Reading a minibinder's interface with a DUF503 protein

The target is a bacterial DUF503 domain-containing protein, or possibly one domain of it: MLVVAVARLAFSLTAVSLKDKRRVARALIDRTRRRFPVAVAEIEENDNHAALVLGCSVVSNDAQHAMSMLDHVVSFMENTYLAPMILREREILHFGPLADGFWDAEDPDPESWEEVAASCDPVSED

The starting design is a helical minibinder of 87 residues: GEDAFARAFRRLLRGGDAEALSALALLYAVIIRAGRRIARETGERLSTRDLFRLAVIAYERGLNTDQAPEFVRRVMRRRRRRRRRRR

This is the structural model for those sequences.
């Protein structure tokens, strides 16, 4: 059974610019990725220099192990003292064998979603 | 039509790539939150299943967490236009 633990972590910043915020965010993200096999990214408040909201995810086949790893990541981030953490929310997602019918789309035209995805990033053509 | 979504997801699971699955899961969490926000603003929502399908599509297209909320918003906007025009 596949388990994913996800955290939403909010930090209060004294940064006076987005440049200063990004320096703090990069430090937290890079140090965390160096120590833990986890995905980490800024996910909210991207244009607000006074707040930093990070998302973090941990994959495992054991929910207890996933939550334990996530708790270590949170503790690690707090112990950097780069910014005070003011909020943490956690959620466990279970991706076991999916029930029959999960793969059936409920929207009648799901293929149009790929067209929308292609339009969201003006990435240069290869 | 074969279900391209199911094929892509099974490929990720078979690969056992923890980094890819973690990135997909993070993208999914962001997409769920965006979908909930749009539902509060507009009254229109996608199911959890469809939000997960959007996460897989976003991952396959290389969208990052910054781009995911706008992706969901555009999907919801296109869906609304089609429902108004269908006959």
């Amino acid at each position: 059974m596949l388990v994913v633990a996800v955290a939403r972590l909010a930090f209060s910043l004294t940064a006076v610019s987005l440049k200063d915020k990004r320096r703090v965010a990069r430090a937290l993200i890079d140090r965390t990725r160096r120590r833990f096999p986890v995905a980490v990214a800024e996910i909210e408040e991207n244009d607000n220099h006074a707040a930093l909201v990070l998302g973090c995810s941990v994959v495992s086949n054991d929910a207890q192990h996933a939550m334990s790893m996530l708790d270590h990541v949170v503790s690690f981030m707090e112990n950097t003292y780069l910014a005070p953490m003011i909020l943490r929310e956690r959620e466990i997602l279970h991706f076991g064998p999916l029930a029959d019918g999960f793969w059936d789309a409920e929207d009648p035209d799901p293929e149009s979603w790929e067209e929308v995805a292609a339009s969201c990033d003006p990435v240069s053509e290869d | 039509g074969e279900d391209a979504f199911a094929r892509a997801f099974r490929r990720l699971l078979r690969g056992g790539d923890a980094e890819a699955l973690s990135a997909l899961a993070l993208l999914y969490a962001v997409i769920i939150r965006a979908g909930r926000r749009i539902a509060r603003e507009t009254g229109e929502r996608l199911s959890t299943r469809d939000l997960f399908r959007l996460a897989v599509i976003a991952y396959e297209r290389g969208l990052n967490t910054d781009q995911a909320p706008e992706f969901v918003r555009r999907v919801m906007r296109r869906r609304r236009r089609r429902r108004r025009r269908r006959r």

The site on the target includes strands bearing nonpolar residues such as V4, V40 and L93 and charged ones such as R8 and E89. It continues through F95 to a largely helical stretch from F102 to C120. All structures and binding effects here come from calculation, and none has been measured. Each variant changes the binder and is compared with the reference, the best design so far. The first reference is the starting design, which has no reliably modelled position on the target.

Q: What does Q67D do? It swaps a neutral amide for an acid in the binder's helix 4, where no contacts can yet be assigned.

A: Predicted affinity is lower, and the change is dropped. The variant has no dependable placement either, so the cause is unclear.

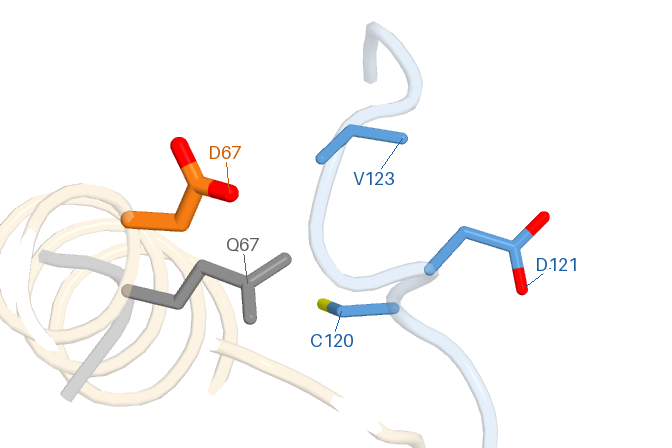
Q67D near target C120, D121 and V123, with the old side chain gray, the new one orange and the target's residues blue. Here and below, any dashes link polar atoms that lie close in one sampled model; some don't hold up in repeat predictions, and the text doesn't count them.

Q: How does L26K+T65V fare? Helix 2 gains a positive charge and helix 4 loses a hydroxyl, at positions with no established partners.

A: The calculation disfavors the pair. The binder's position stays uncertain, and neither change can be blamed separately.

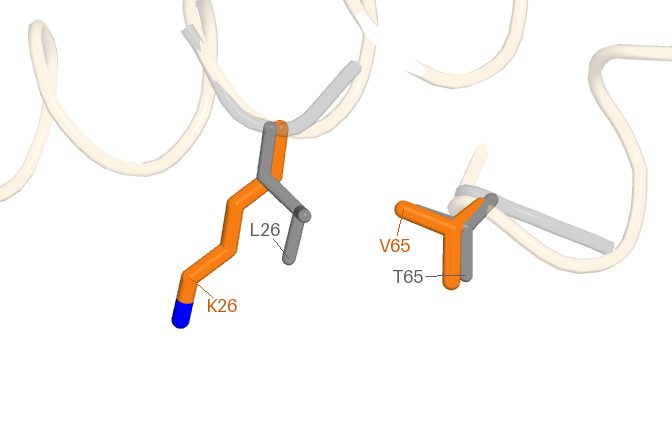
L26K+T65V with the two designs superimposed and no target residue near enough to draw.

Q: What about E70I, which replaces a helix 4 acid of unknown contacts with a branched hydrocarbon?

A: Predicted affinity is about the same, and the reference stays. The added nonpolar surface does not settle the binder on the target.

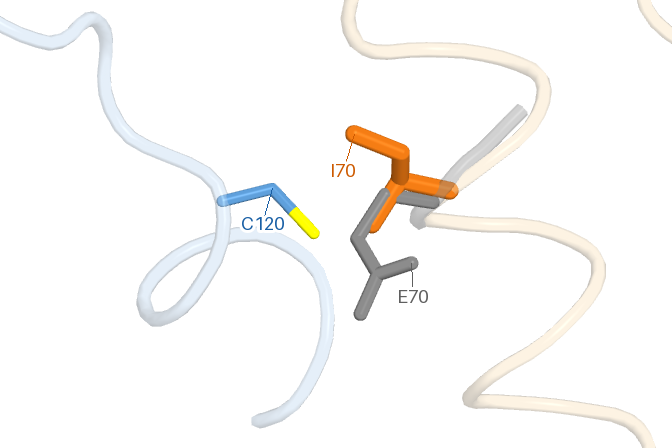
E70I near target C120.

Q: What follows from A6V+R49Y? It enlarges an alanine in helix 1 and trades a charge for an aromatic ring in helix 3, again without known partners.

A: This variant is predicted to bind worse and is set aside. There is still no trustworthy interface from which to read a reason.

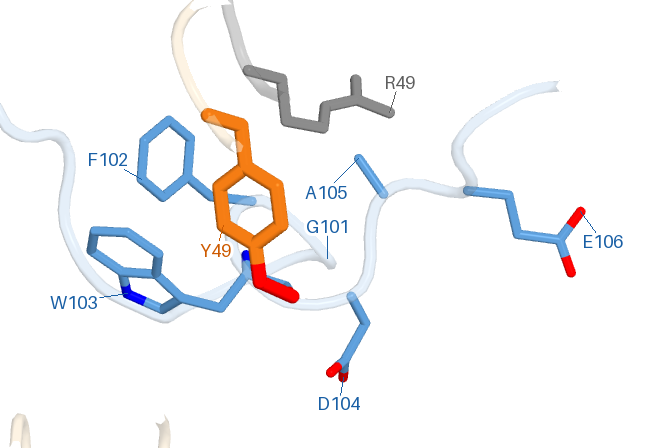
R49Y beside the target stretch from G101 to E106.

Q: And F5Y, which adds a hydroxyl to a helix 1 ring whose contacts are undefined?

A: It is favored by the calculation and becomes the reference, now with a well-defined placement. Binder Y5 rests against target W103 and hydrogen-bonds to target E114. Tyrosine probably suits this spot because it offers both a ring for the tryptophan and a hydrogen-bond donor for the acid.

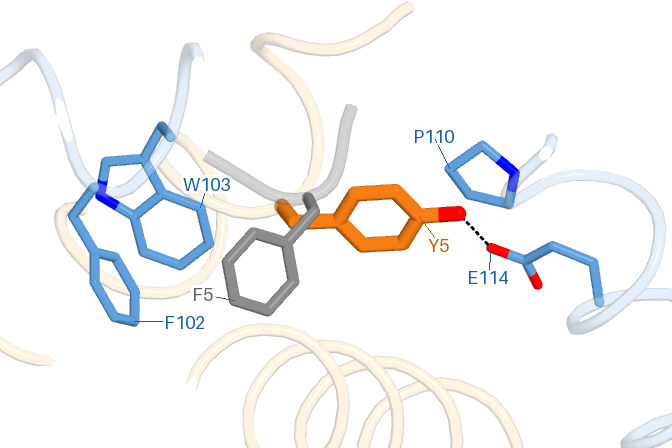
F5Y with target F102, W103, P110 and E114.

Q: Can lysine stand in for arginine in R33K? Binder R33, in helix 2, forms salt bridges with target E44 and E89 while lying against the like-charged target R8.

A: Predicted affinity falls and the placement becomes uncertain, so arginine stays. Charge alone seems insufficient. Arginine's broad, flat guanidinium group can span two acids and stack against another arginine, which lysine's compact amine does less well.

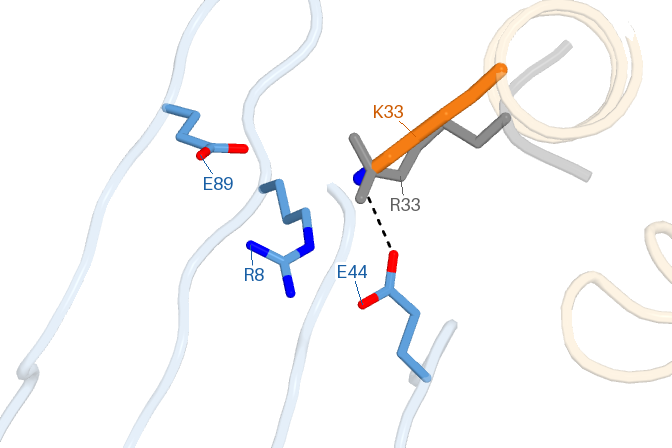
R33K with target R8, E44 and E89.

Q: What happens with L26M+R37D, both in helix 2? Binder L26 sits on target A39, V40 and G55, while binder R37 only grazes target E44.

A: The pair is disfavored by the calculation and is not kept. No dependable contacts remain. Methionine may fit the small strand residues less neatly, or aspartate may repel target E44, but the two effects cannot be separated.

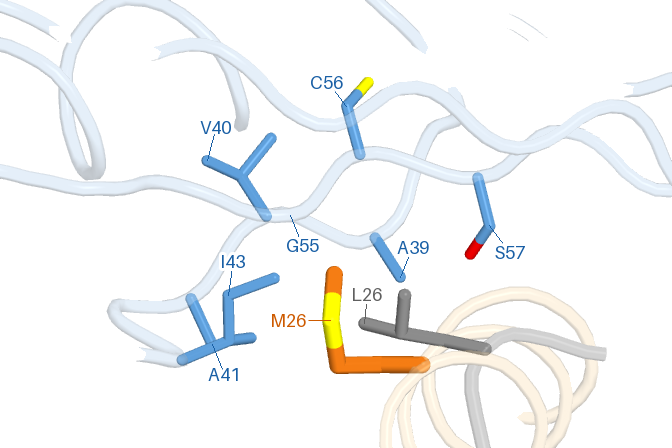
L26M with target A39, V40, G55 and neighboring residues.

Q: Does G1S matter? The binder's first residue has no lasting contact with the target.

A: Predicted affinity is lower, so glycine stays. The binder's placement becomes unreliable, which the contacts do not explain.

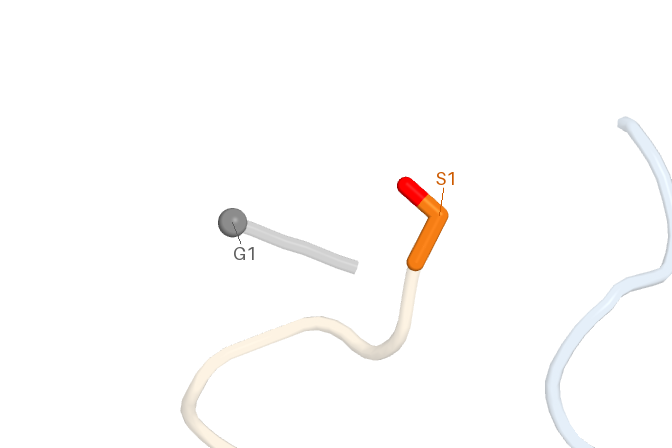
G1S with the two designs superimposed and no target residue near enough to draw.

Q: How does A25V+Q67Y compare? Both side chains grow, where binder A25 in helix 2 meets target V4 and binder Q67 in helix 4 meets target P122.

A: It is predicted to bind worse and is discarded. The model no longer places the binder clearly. Valine could crowd the target's strands, though the tyrosine could also be responsible.

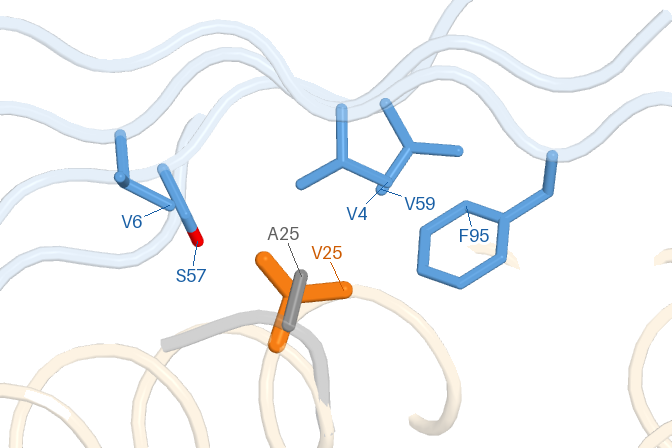
A25V with target V4, V6, S57, V59 and F95.

Q: What comes of E19R+D50S? Binder E19 in helix 2 has no stable partner, and binder D50 in helix 3 lies against target W113.

A: Predicted affinity is higher, and both changes enter the reference. Binder R19 brushes target R33, F36, P37 and V38, while binder S50 keeps the contact with W113. Removing two negative charges may help against an acid-rich target, particularly with target D107 near binder position 50. Neither change can take the credit alone.

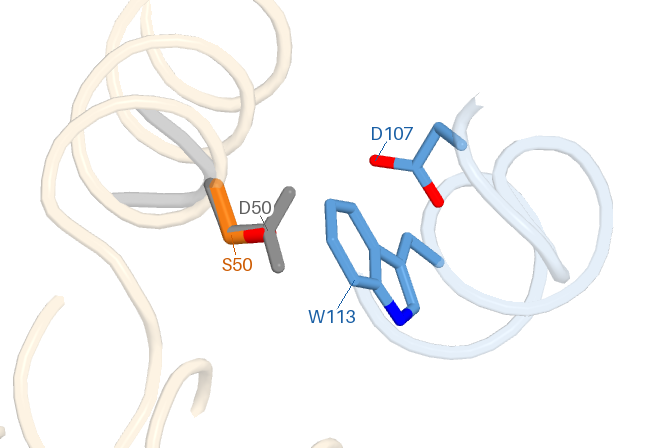
D50S with target D107 and W113.

Q: Is one ring as good as another in F52H? Binder F52, in helix 3, nestles against target F95 and F102.

A: The variant is predicted to bind far worse, and phenylalanine stays. The modelled interface loses its definition. Histidine is smaller and more polar, and probably cannot fill this aromatic cluster or satisfy its nitrogens there.

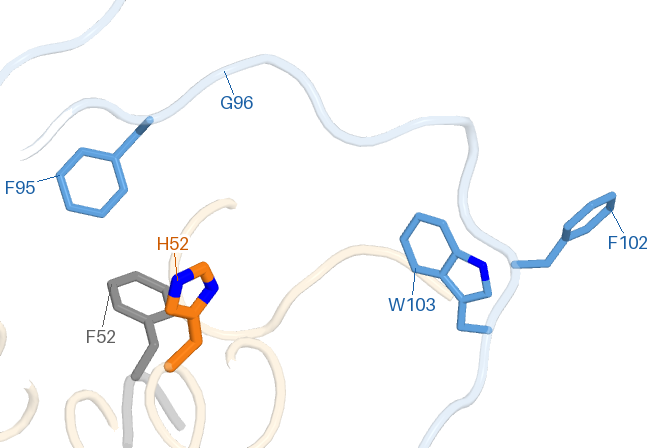
F52H with target F95, G96, F102 and W103.

Q: What does G1V do, putting a nonpolar side chain on the first residue, which lacks a regular partner?

A: The calculation disfavors it, and the reference stands. As with serine, the placement turns uncertain for no reason evident in the contacts.

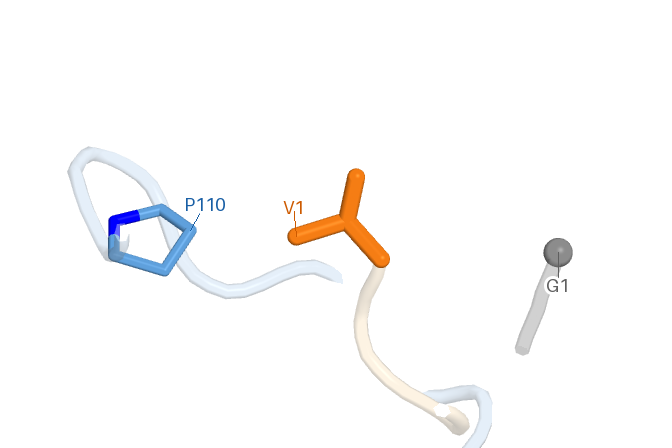
G1V near target P110, with the two designs superimposed.

Q: What about T65P in helix 4? Binder T65 hydrogen-bonds to the backbone of target E42 and leans on target I43.

A: This variant is predicted to bind better and becomes the reference. Binder P65 lies on target A41, and the whole binder shifts. Its S50 gains a hydrogen bond to target D107, its R61 meets target C120 and its D66 meets target I43. Meanwhile binder Y5, F71 and R74 lose packing against target E114, A117 and C120, respectively. Proline often suits the start of a helix and may stiffen this one, but the gain could come from the broader rearrangement.

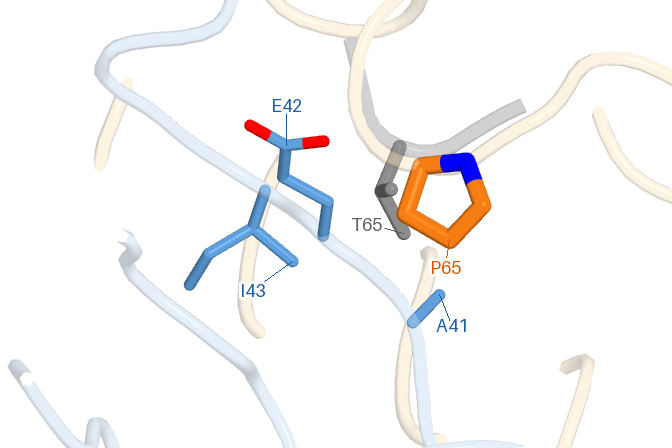
T65P with target A41, E42 and I43.

Q: How does Y28I fare? Binder Y28, in helix 2, covers target L93 and F95.

A: Predicted affinity is much lower, so tyrosine remains. Isoleucine scarcely reaches target F95. Binder A25, L26 and I32 also lose their contacts with target F95, V40 and L93, respectively, although binder V75 gains one with target C120. The ring's reach and flat face seem to help seat helix 2.

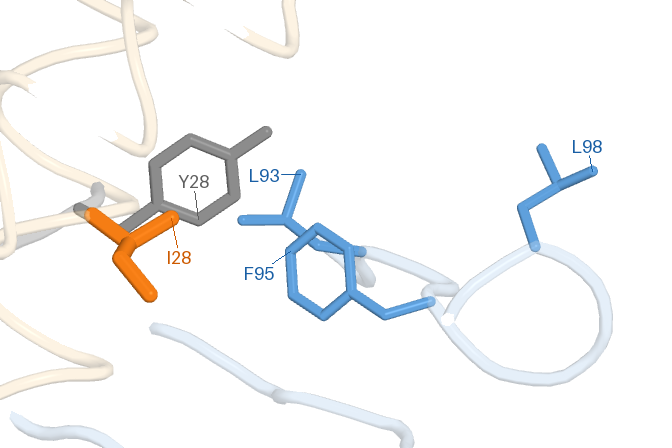
Y28I with target L93, F95 and L98.

Q: What happens when A25G removes a methyl group from helix 2? Binder A25 now rests on target V4 and F95.

A: The calculation favors it, making it the reference. Glycine only skims target V4, S57 and F95, but its neighbors gain contacts. Binder R19 hydrogen-bonds to the backbone of target F36 and lies on target P37, and binder S22 meets target V38. A salt bridge from binder R82 to target E115 is lost. Although glycine usually destabilizes helices, here it may let the helix settle closer to the strands, consistent with the poorer valine-containing variant.

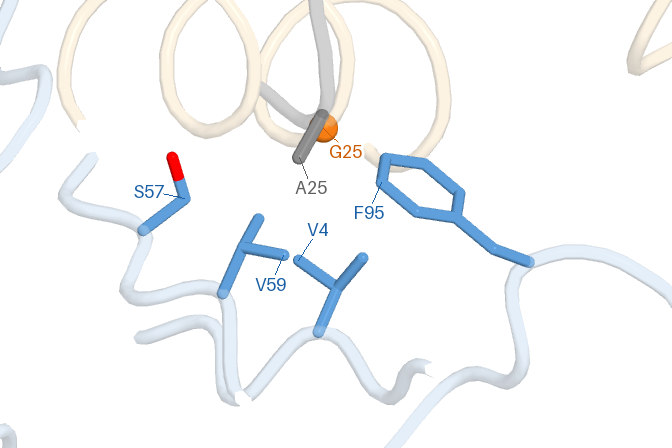
A25G with target V4, S57, V59 and F95.

Q: What does A6E+R74K do? Binder A6 in helix 1 touches target W103, and binder R74 in helix 4 hydrogen-bonds to the backbone of target C120.

A: Predicted affinity is essentially unchanged, and the reference stays. Binder E6 has no lasting partner, and K74 only brushes target C120, D121 and E125. Binder F9, L13 and L63 gain packing on target F95, L2 and P122, respectively. Binder I32 loses target L93, and binder R53 and V56 lose target W103. The gains and losses may roughly cancel.

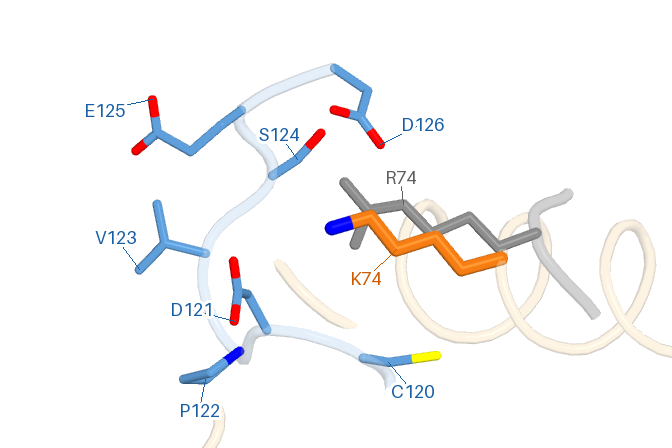
R74K beside the target stretch from C120 to D126.

Q: How does S22L+Y28N in helix 2 compare? Binder S22 fits against target V38 and A39 and makes a backbone hydrogen bond with target S57, while binder Y28 rests on target F95.

A: The pair is strongly disfavored by the calculation and is dropped. No reliable placement survives. Losing the ring at position 28 is a plausible cause, given the isoleucine result, and leucine may also be too bulky for position 22.

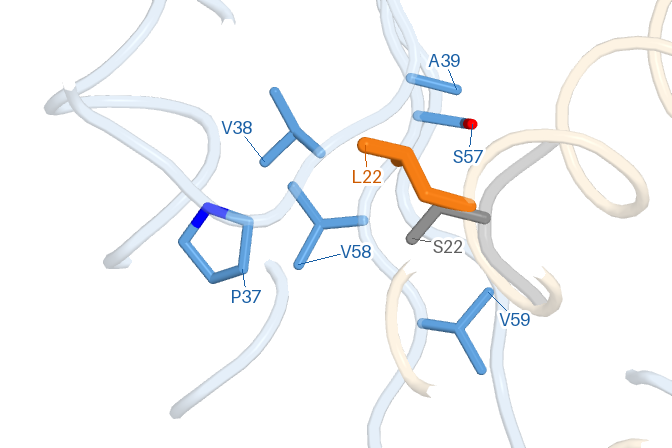
S22L with target P37 to A39 and S57 to V59, with the two designs superimposed.

The best design carries F5Y+E19R+A25G+D50S+T65P. It has a confidently modelled interface and is predicted to bind far better than the start. Its sequence is: GEDAYARAFRRLLRGGDARALSALGLLYAVIIRAGRRIARETGERLSTRSLFRLAVIAYERGLNPDQAPEFVRRVMRRRRRRRRRRR

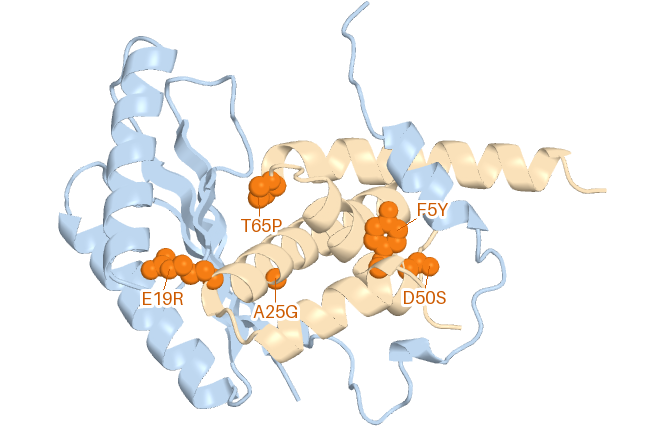
The whole final complex, with the target pale blue, the binder pale orange and the side chains that differ from the start as orange spheres.

The predictions favor aromatic rings against the target's aromatic patch: binder Y28 on target F95, and binder F52 on target F95, F102 and W103. Nearby, they favor tyrosine at binder position 5, beside target E114. Along the target's strands they favor glycine at binder position 25, proline at 65 against target A41, and arginine at 33 to bridge target E44 and E89. Binder R19 and S50 are supported only as a pair.

The model also places binder S22 and L26 on the strands and binder R53, L54 and I57 on target W113, with salt bridges from binder R36 to target E91 and binder R53 to target D107. None of these binder residues is tested alone. The predictions argue against giving up the ring at binder position 28, using histidine at 52 or lysine at 33, and putting serine or valine at 1. More tentatively, they discourage added bulk at 22 and 25, where helix 2 runs close to the target.